# Tuning a helical minibinder against a bacterial azoreductase

The target was a bacterial NAD(P)H azoreductase, possibly a single domain of it. The site combined a largely hydrophobic helix and its preceding loop with neighbouring strands and another helix, and several arginines lay around its edge.

Target sequence: MILVSGATGGIGSELCRLLDEAGAPFRALCRKQQQLESFRHKGMDAVLGDFDHPDTLHSAMQGCETMFLITPPTPEQVRQETAAIDAAKRAGIGRIVKISASDSNVRSPVPWAQSHALIDHHLRGAGIGWTILKPTAFMQNFLWFKEPISRGYLPLVAGKGSVSWVDTRDVARVAATVLTQDGHERATYFLTGPDTFDMKTAALRLSEVINCNVRYVDLPTPVFRAFLHVTGSSRWIANGLVVQFADVVAGHHDIDPTFEIERITGTAPHDFTDFIRHHRDTFAKPSS

Starting binder, 64 residues: MSPGERVRLGRERLIAFLRAMVDGNRAAARRGIRAFKRVRRETDDPGLRDDAQAAIEILEDKLR

Predicted structure:
């Protein structure tokens, strides 16, 4: 039995779909009764539990041999994930597959990059089996800008920086593979898409697929930060993204593709054109 | 205001800013200035107040 945290998120929901297709037994960890009922209506096993209240995790973890660990980036992430790791060890879970980040670094000014480094260190010393997945920036982040993209604008603060973007569907495929196959103990995998590209190139690929002239707009930093905040991002997220995109501008995310996704799963990762086609209805708006 | 309404309004404000800055749309610039003045007035966050002020100045400069 595999315990899947983050089961309603982008990676976690795709992972649940893949495990179901493979006939691999799993249990979705949910925070809310409505989410639990949604999984059960699909015929999927689900349980309530909350990483902010680790005492709720004991019954959720019963009978599970492995765990998939992902949480959203928040100021509490180190506490939440380290508590989950400790609870998993106490419950007799033999191995954790954890989503980390390719830019994880204990000295990083990017808060979630620092958090992942601290959590990864805790996991490696916790006396439990582990596999750590370190994806690059998600192609799905472009969906945040679906409205301006449909109107011909790709607004970001990436300057001329390139990024080795990755599709979260491929991260989920790696997770499904390492959760269901032996041979991944104490492994750390850096997961990239097949290409590294800048935002001018991203805009060209968007234009080609959605038949709309999409232009990259390199926003002033205060404007970008204000829009993140007024569209619902916390100040903590908005400031962290600004710092992270400064690393993009500095070339720190311009890394060669690793090809680990194909090596591990036997299937090549989606390229950015594939990603846009998959989400074409979201990026394009009907004429009215 | 509900979270969904806040997100929708924030996205419309971004589009107005982009039309002002990229396409030179003066009516969009005036709408953007009004919207960011409202953000500056209503927020308790000094950092967001400063960001809204910077956005206003950029749009005002575009109208010169």
């Amino acid at each position: 039995m595999i315990l899947v945290s983050g089961a309603t998120g982008g990676i976690g929901s795709e992972l649940c779909r893949l495990l179901d297709e493979a006939g691999a037994p799993f249990r979705a960890l949910c925070r809310k009764q409505q989410q639990l009922e949604s999984f059960r209506h699909k015929g999927m096993d689900a349980v309530l539990g909350d990483f902010d209240h680790p005492d709720t995790l004991h019954s959720a973890m019963q009978g599970c041999e492995t765990m998939f660990l992902i949480t959203p980036p928040t100021p509490e992430q180190v506490r939440q994930e380290t508590a989950a790791i400790d609870a998993a060890k106490r419950a007799g879970i033999g191995r954790i597959v954890k989503i980390s980040a390719s830019d994880s670094n204990v000295r990083s000014p990017v808060p979630w990059a620092q958090s992942h480094a601290l959590i990864d260190h805790h996991l490696r010393g916790a006396g439990i089996g582990w596999t750590i997945l370190k994806p690059t920036a998600f192609m799905q982040n472009f969906l945040w800008f679906k409205e301006p993209i449909s109107r011909g604008y790709l607004p970001l603060v990436a300057g001329k920086g390139s990024v080795s973007w990755v599709d979260t569907r491929d991260v989920a495929r790696v997770a499904a593979t390492v959760l269901t196959q032996d041979g991944h103990e104490r492994a750390t995998y850096f997961l990239t898409g097949p290409d590294t590209f800048d935002m001018k190139t991203a805009a060209l690929r968007l234009s080609e697929v959605i038949n709309c002239n999409v232009r990259y707009v390199d926003l002033p930093t205060p404007v970008f930060r204000a829009f993140l905040h007024v569209t619902g991002s916390s100040r903590w997220i908005a400031n962290g993204l600004v710092v992270q995109f400064a690393d993009v501008v500095a070339g720190h995310h311009d890394i060669d593709p690793t090809f680990e996704i194909e090596r591990i799963t036997g299937t090549a990762p989606h390229d950015f054109t594939d990603f846009i086609r998959h989400h074409r209805d979201t990026f394009a708006k009907p004429s009215s | 205001m509900s979270p969904g309404e806040r997100v929708r309004l924030g996205r419309e404000r971004l589009i107005a800013f982009l039309r002002a800055m990229v396409d030179g749309n003066r009516a969009a610039a005036r709408r953007g200035i009004r919207a960011f003045k409202r953000v500056r007035r209503e927020t308790d966050d000094p950092g967001l107040r400063d960001d809204a002020q910077a956005a206003i100045e950029i749009l005002e400069d575009k109208l010169r």

All structures and outcomes here were computed, and only experiments could confirm them.

At the start, binder helix 1 laid L14, F17, L18 and V22 across a target surface running from F227 to Y153. Binder helix 3 met the target's P220 to H229 stretch. Each variant was built on the best design so far, called the baseline, and compared with it.

## Helix 2 and the binding face of helix 1

The binder replacement G32A ranked better and became the baseline. Neither residue at this helix 2 position had a lasting contact with the target. Alanine favors helices more than glycine does, so it may have steadied the binder's fold.

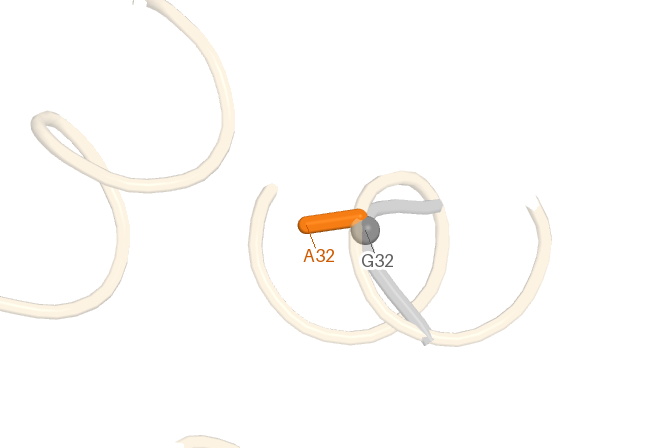
G32A, with the old side chain gray and the new one orange; target residues, blue in close-ups, are too distant to appear here. These views use one predicted model apiece and draw its polar contacts as dashes; the text counts only contacts that most of the models share.

L14K, in helix 1, greatly reduced predicted binding. The leucine had rested against target F227, and the lysine touched both F227 and T231. The likely cost was placing a charge in a hydrophobic patch, where it would lose water without gaining an acidic partner.

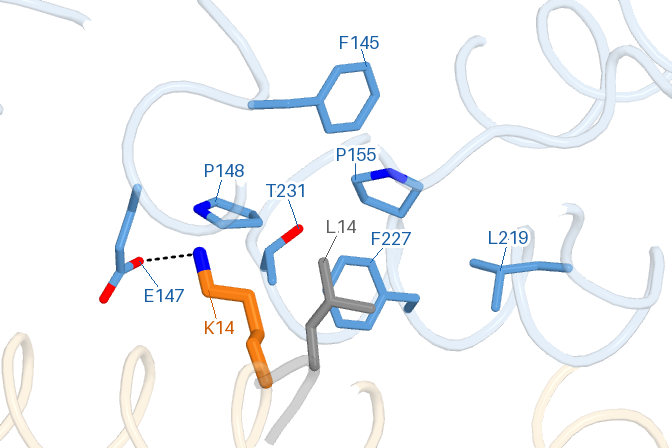
L14K among target residues including P155, L219, F227 and T231.

L14F also scored below the baseline, though less severely. The ring kept target F227 and reached P155 and L219, while binder F17 lost its contacts with target L219 and P220. The larger side chain may have crowded its neighbour, and leucine stayed.

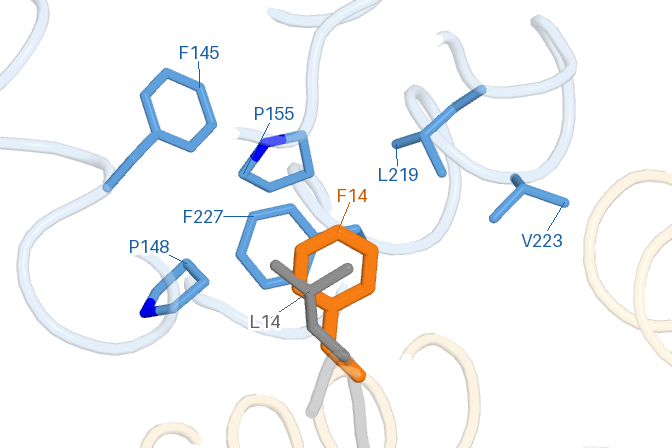
L14F with target P155, L219, V223 and F227.

R11G left predicted binding essentially unchanged and was not kept. The arginine had lain against target E147 and F227, whereas glycine only grazed T231. This suggested that the long side chain brought little net benefit to this part of helix 1.

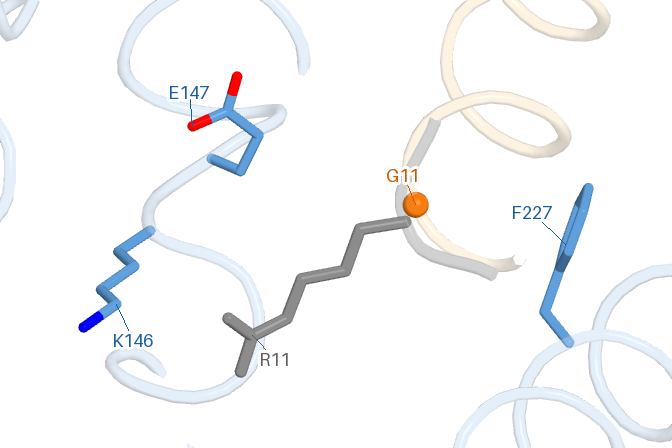
R11G beside target K146, E147 and F227.

R19H, further along helix 1, ranked far worse. The arginine had sat near the like charge of target R151, while histidine packed against target Y153 and hydrogen-bonded to it. That exchange looked favorable, so the contacts did not explain the drop.

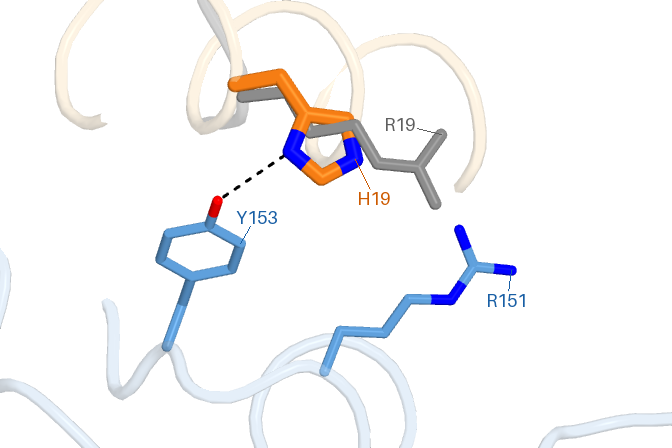
R19H with target R151 and Y153.

## Helix 3 near target H229

L48K was predicted to be very harmful. Leucine had covered target A226 and H229, and lysine retained only H229. It also brought a positive charge toward a region containing target R225 and R235, which may have mattered more than the lost packing.

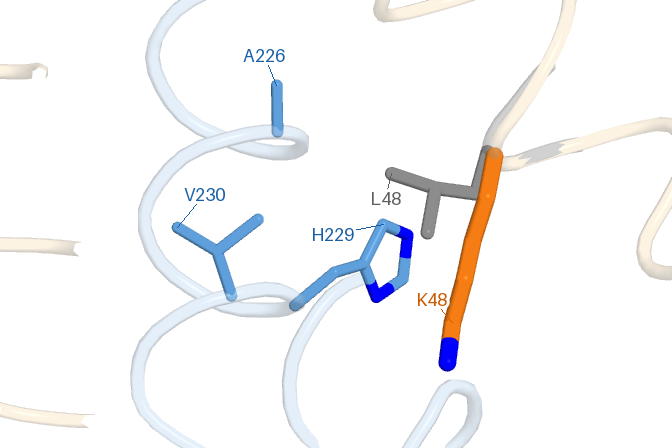
L48K facing target A226, H229 and V230.

## Helix 1 and the end of helix 3

Together, F17Y and R19E improved predicted binding, and both entered the baseline. Binder Y17 kept the phenylalanine's contacts with target L219 and V223 but exchanged P220 for F227. Binder E19 settled against target Y153 and replaced the positive charge near R151 with a negative one. The charge reversal was a plausible cause, although this variant alone could not separate the two replacements.

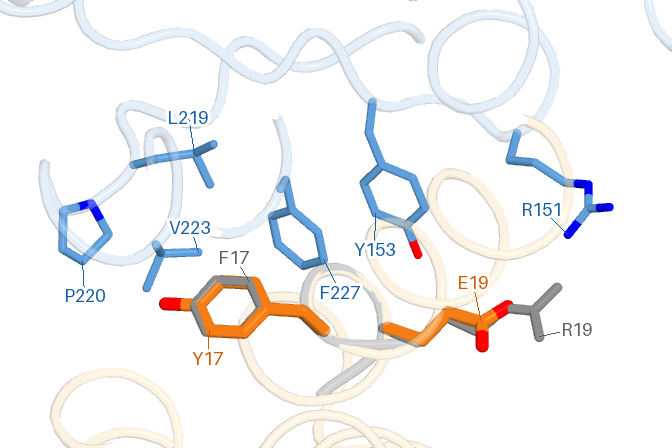
F17Y and R19E with target R151, Y153, L219, P220, V223 and F227.

Y17W ranked worse than this new baseline. Tryptophan held target L219 and V223 and traded F227 for P220, while binder F36 also lost touch with target F227. The double ring may have been too bulky to sit comfortably here.

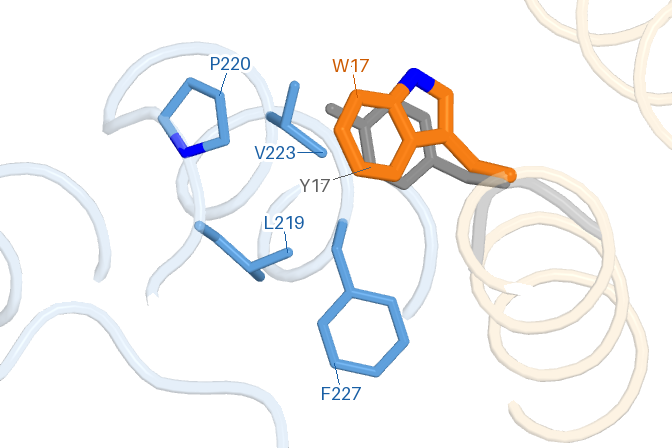
Y17W against target L219, P220, V223 and F227.

The pair R11Q and I58M scored about level with the baseline and was set aside. Glutamine preserved the hydrogen bond that binder R11 now made to the backbone of target W144. It also removed a like charge near target K146 and touched E147 and F227. In helix 3, methionine met target P220 just as isoleucine had. Either both replacements mattered little or their effects cancelled.

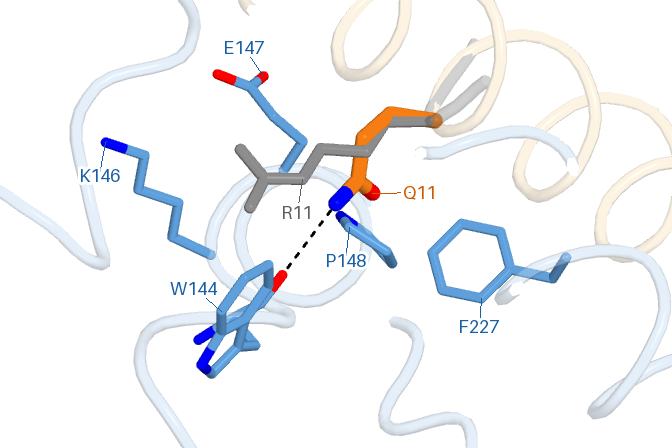
R11Q near target W144, K146, E147 and F227.

R11N scored above the baseline and was carried forward. Asparagine gave up the hydrogen bond to target W144, removed the charge near K146, and lay against E147 and F227. Elsewhere, binder L14 gained target L219 and binder L48 gained target V230. Charge removal alone seemed insufficient, since the glycine and glutamine variants had brought no gain. A short polar side chain perhaps let the helix seat better.

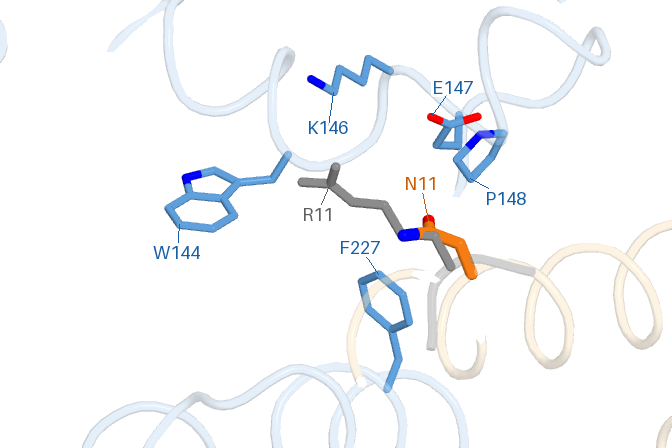
R11N alongside target W144, K146, E147 and F227.

## The flanks of helix 1

L9F was expected to hurt binding and was dropped. Neither leucine nor phenylalanine consistently reached the target. Binder N11 lost target F227 and binder Y17 lost target P220, so the effect may have been indirect, through a shift in the helix.

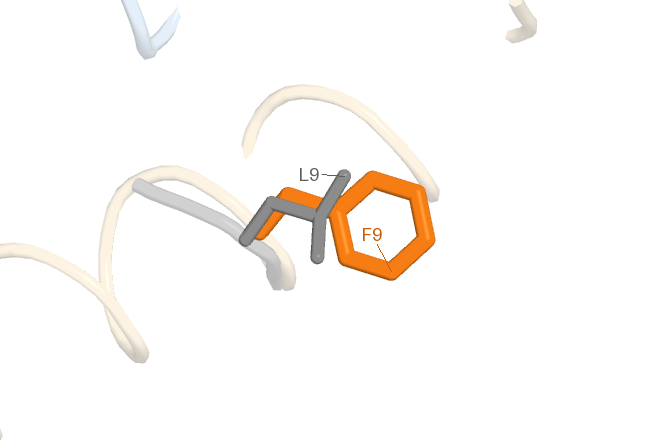
L9F, with no target residue near enough to be drawn.

With R13M, predicted binding improved, and the replacement joined the baseline. Arginine had only brushed target V230, whereas methionine packed against both A226 and V230. Binder R6 also gained a hydrogen bond to the backbone of target V230. An uncharged, hydrophobic side chain probably suited this nonpolar surface better than arginine did.

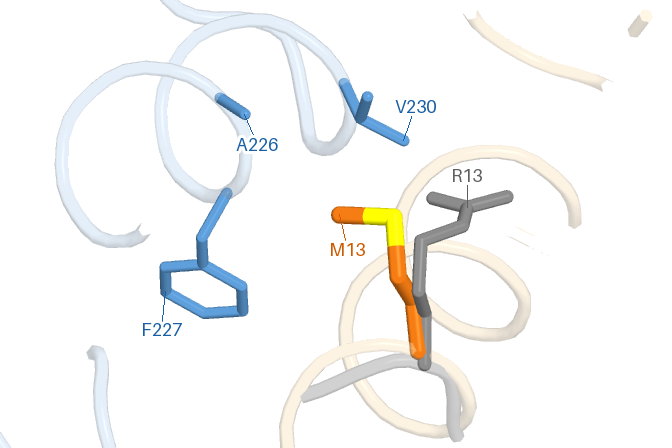
R13M next to target A226, F227 and V230.

## Along the target's hydrophobic helix and loop

L48N was predicted to be harmless but no help, so leucine remained. Leucine had contacted target A226, H229 and V230. Asparagine kept only the H229 packing but hydrogen-bonded to target H229 and R235, which may have compensated. Set beside L48K, this suggested that the position tolerated a small, neutral polar group much better than a long, positive one.

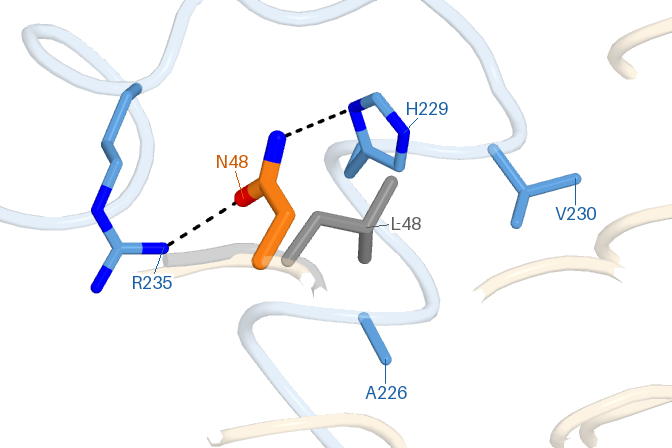
L48N with target A226, H229, V230 and R235.

Combining M13L with I58Y left the ranking about the same, and neither was adopted. Leucine lost the methionine's contacts with target A226 and V230, while tyrosine kept target P220 and added V223. A loss and a gain may have balanced. Alternatively, the main benefit at binder position 13 was simply the removal of arginine.

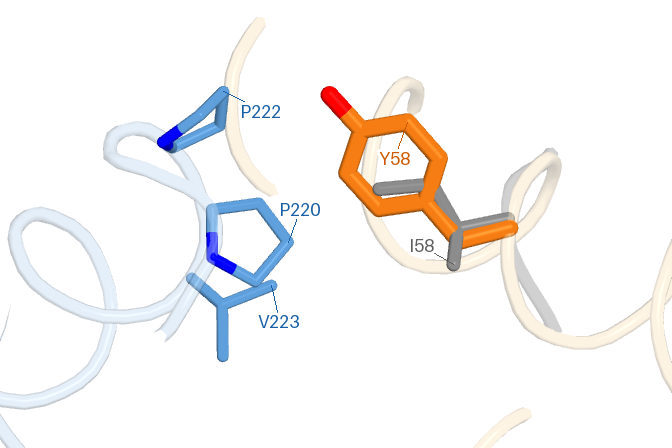
I58Y beside target P220, P222 and V223.

Y17F made no appreciable difference to predicted binding, and tyrosine was retained. Both rings touched target L219, P220 and V223, so the hydroxyl appeared dispensable. This pointed to R19E as the likelier source of the earlier paired gain, although the surrounding sequence had since changed.

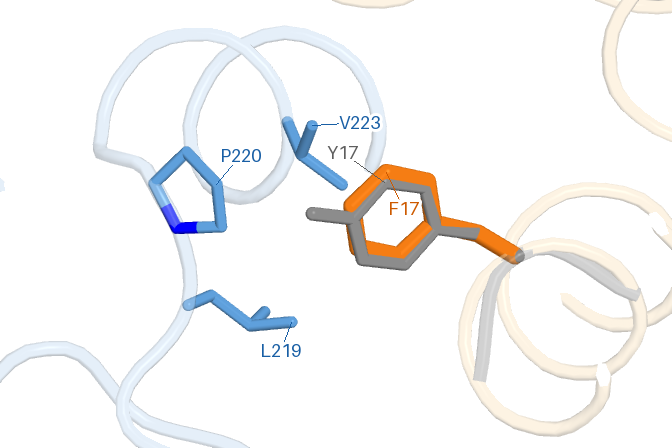
Y17F against target L219, P220 and V223.

## The whole interface

The best design carried G32A, F17Y, R19E, R11N and R13M, and it ranked far better than the starting binder.

Final sequence: MSPGERVRLGNEMLIAYLEAMVDGNRAAARRAIRAFKRVRRETDDPGLRDDAQAAIEILEDKLR

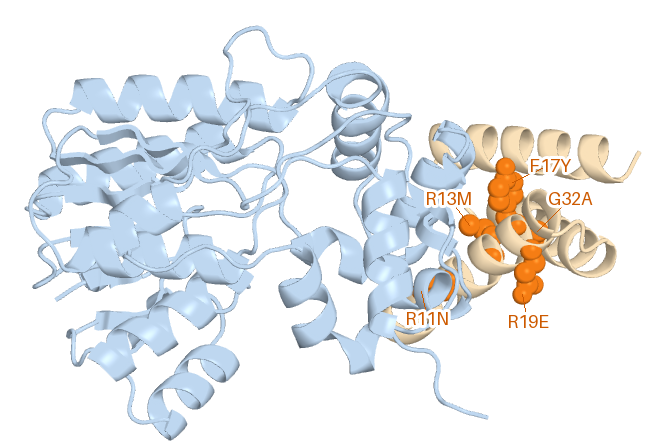
The final complex, with the target pale blue, the binder pale orange and the side chains that differ from the start as orange spheres.

The predictions favored a hydrophobic centre with moderately sized side chains: leucine at binder position 14 against target L219 and F227, and phenylalanine or tyrosine at 17 against target L219, P220 and V223. Binder I15, L18 and V22 extended this surface toward target P148, Y153 and V217, though they were never varied.

Around the edge, the modelled interface paired binder acids with target arginines: E19 with R151, D23 with R215, and D51 with R225 and R235. Of these binder positions, only 19 was tested. The predictions also favored asparagine at binder position 11, an uncharged residue such as methionine at 13, and alanine at 32. Position 48 accepted leucine or asparagine.

The binder choices to avoid, by these predictions, were above all lysine at 14 or 48 and histidine at 19. Extra aromatic bulk at 9, 14 or 17 was also disfavored, even where the larger side chain reached more of the target.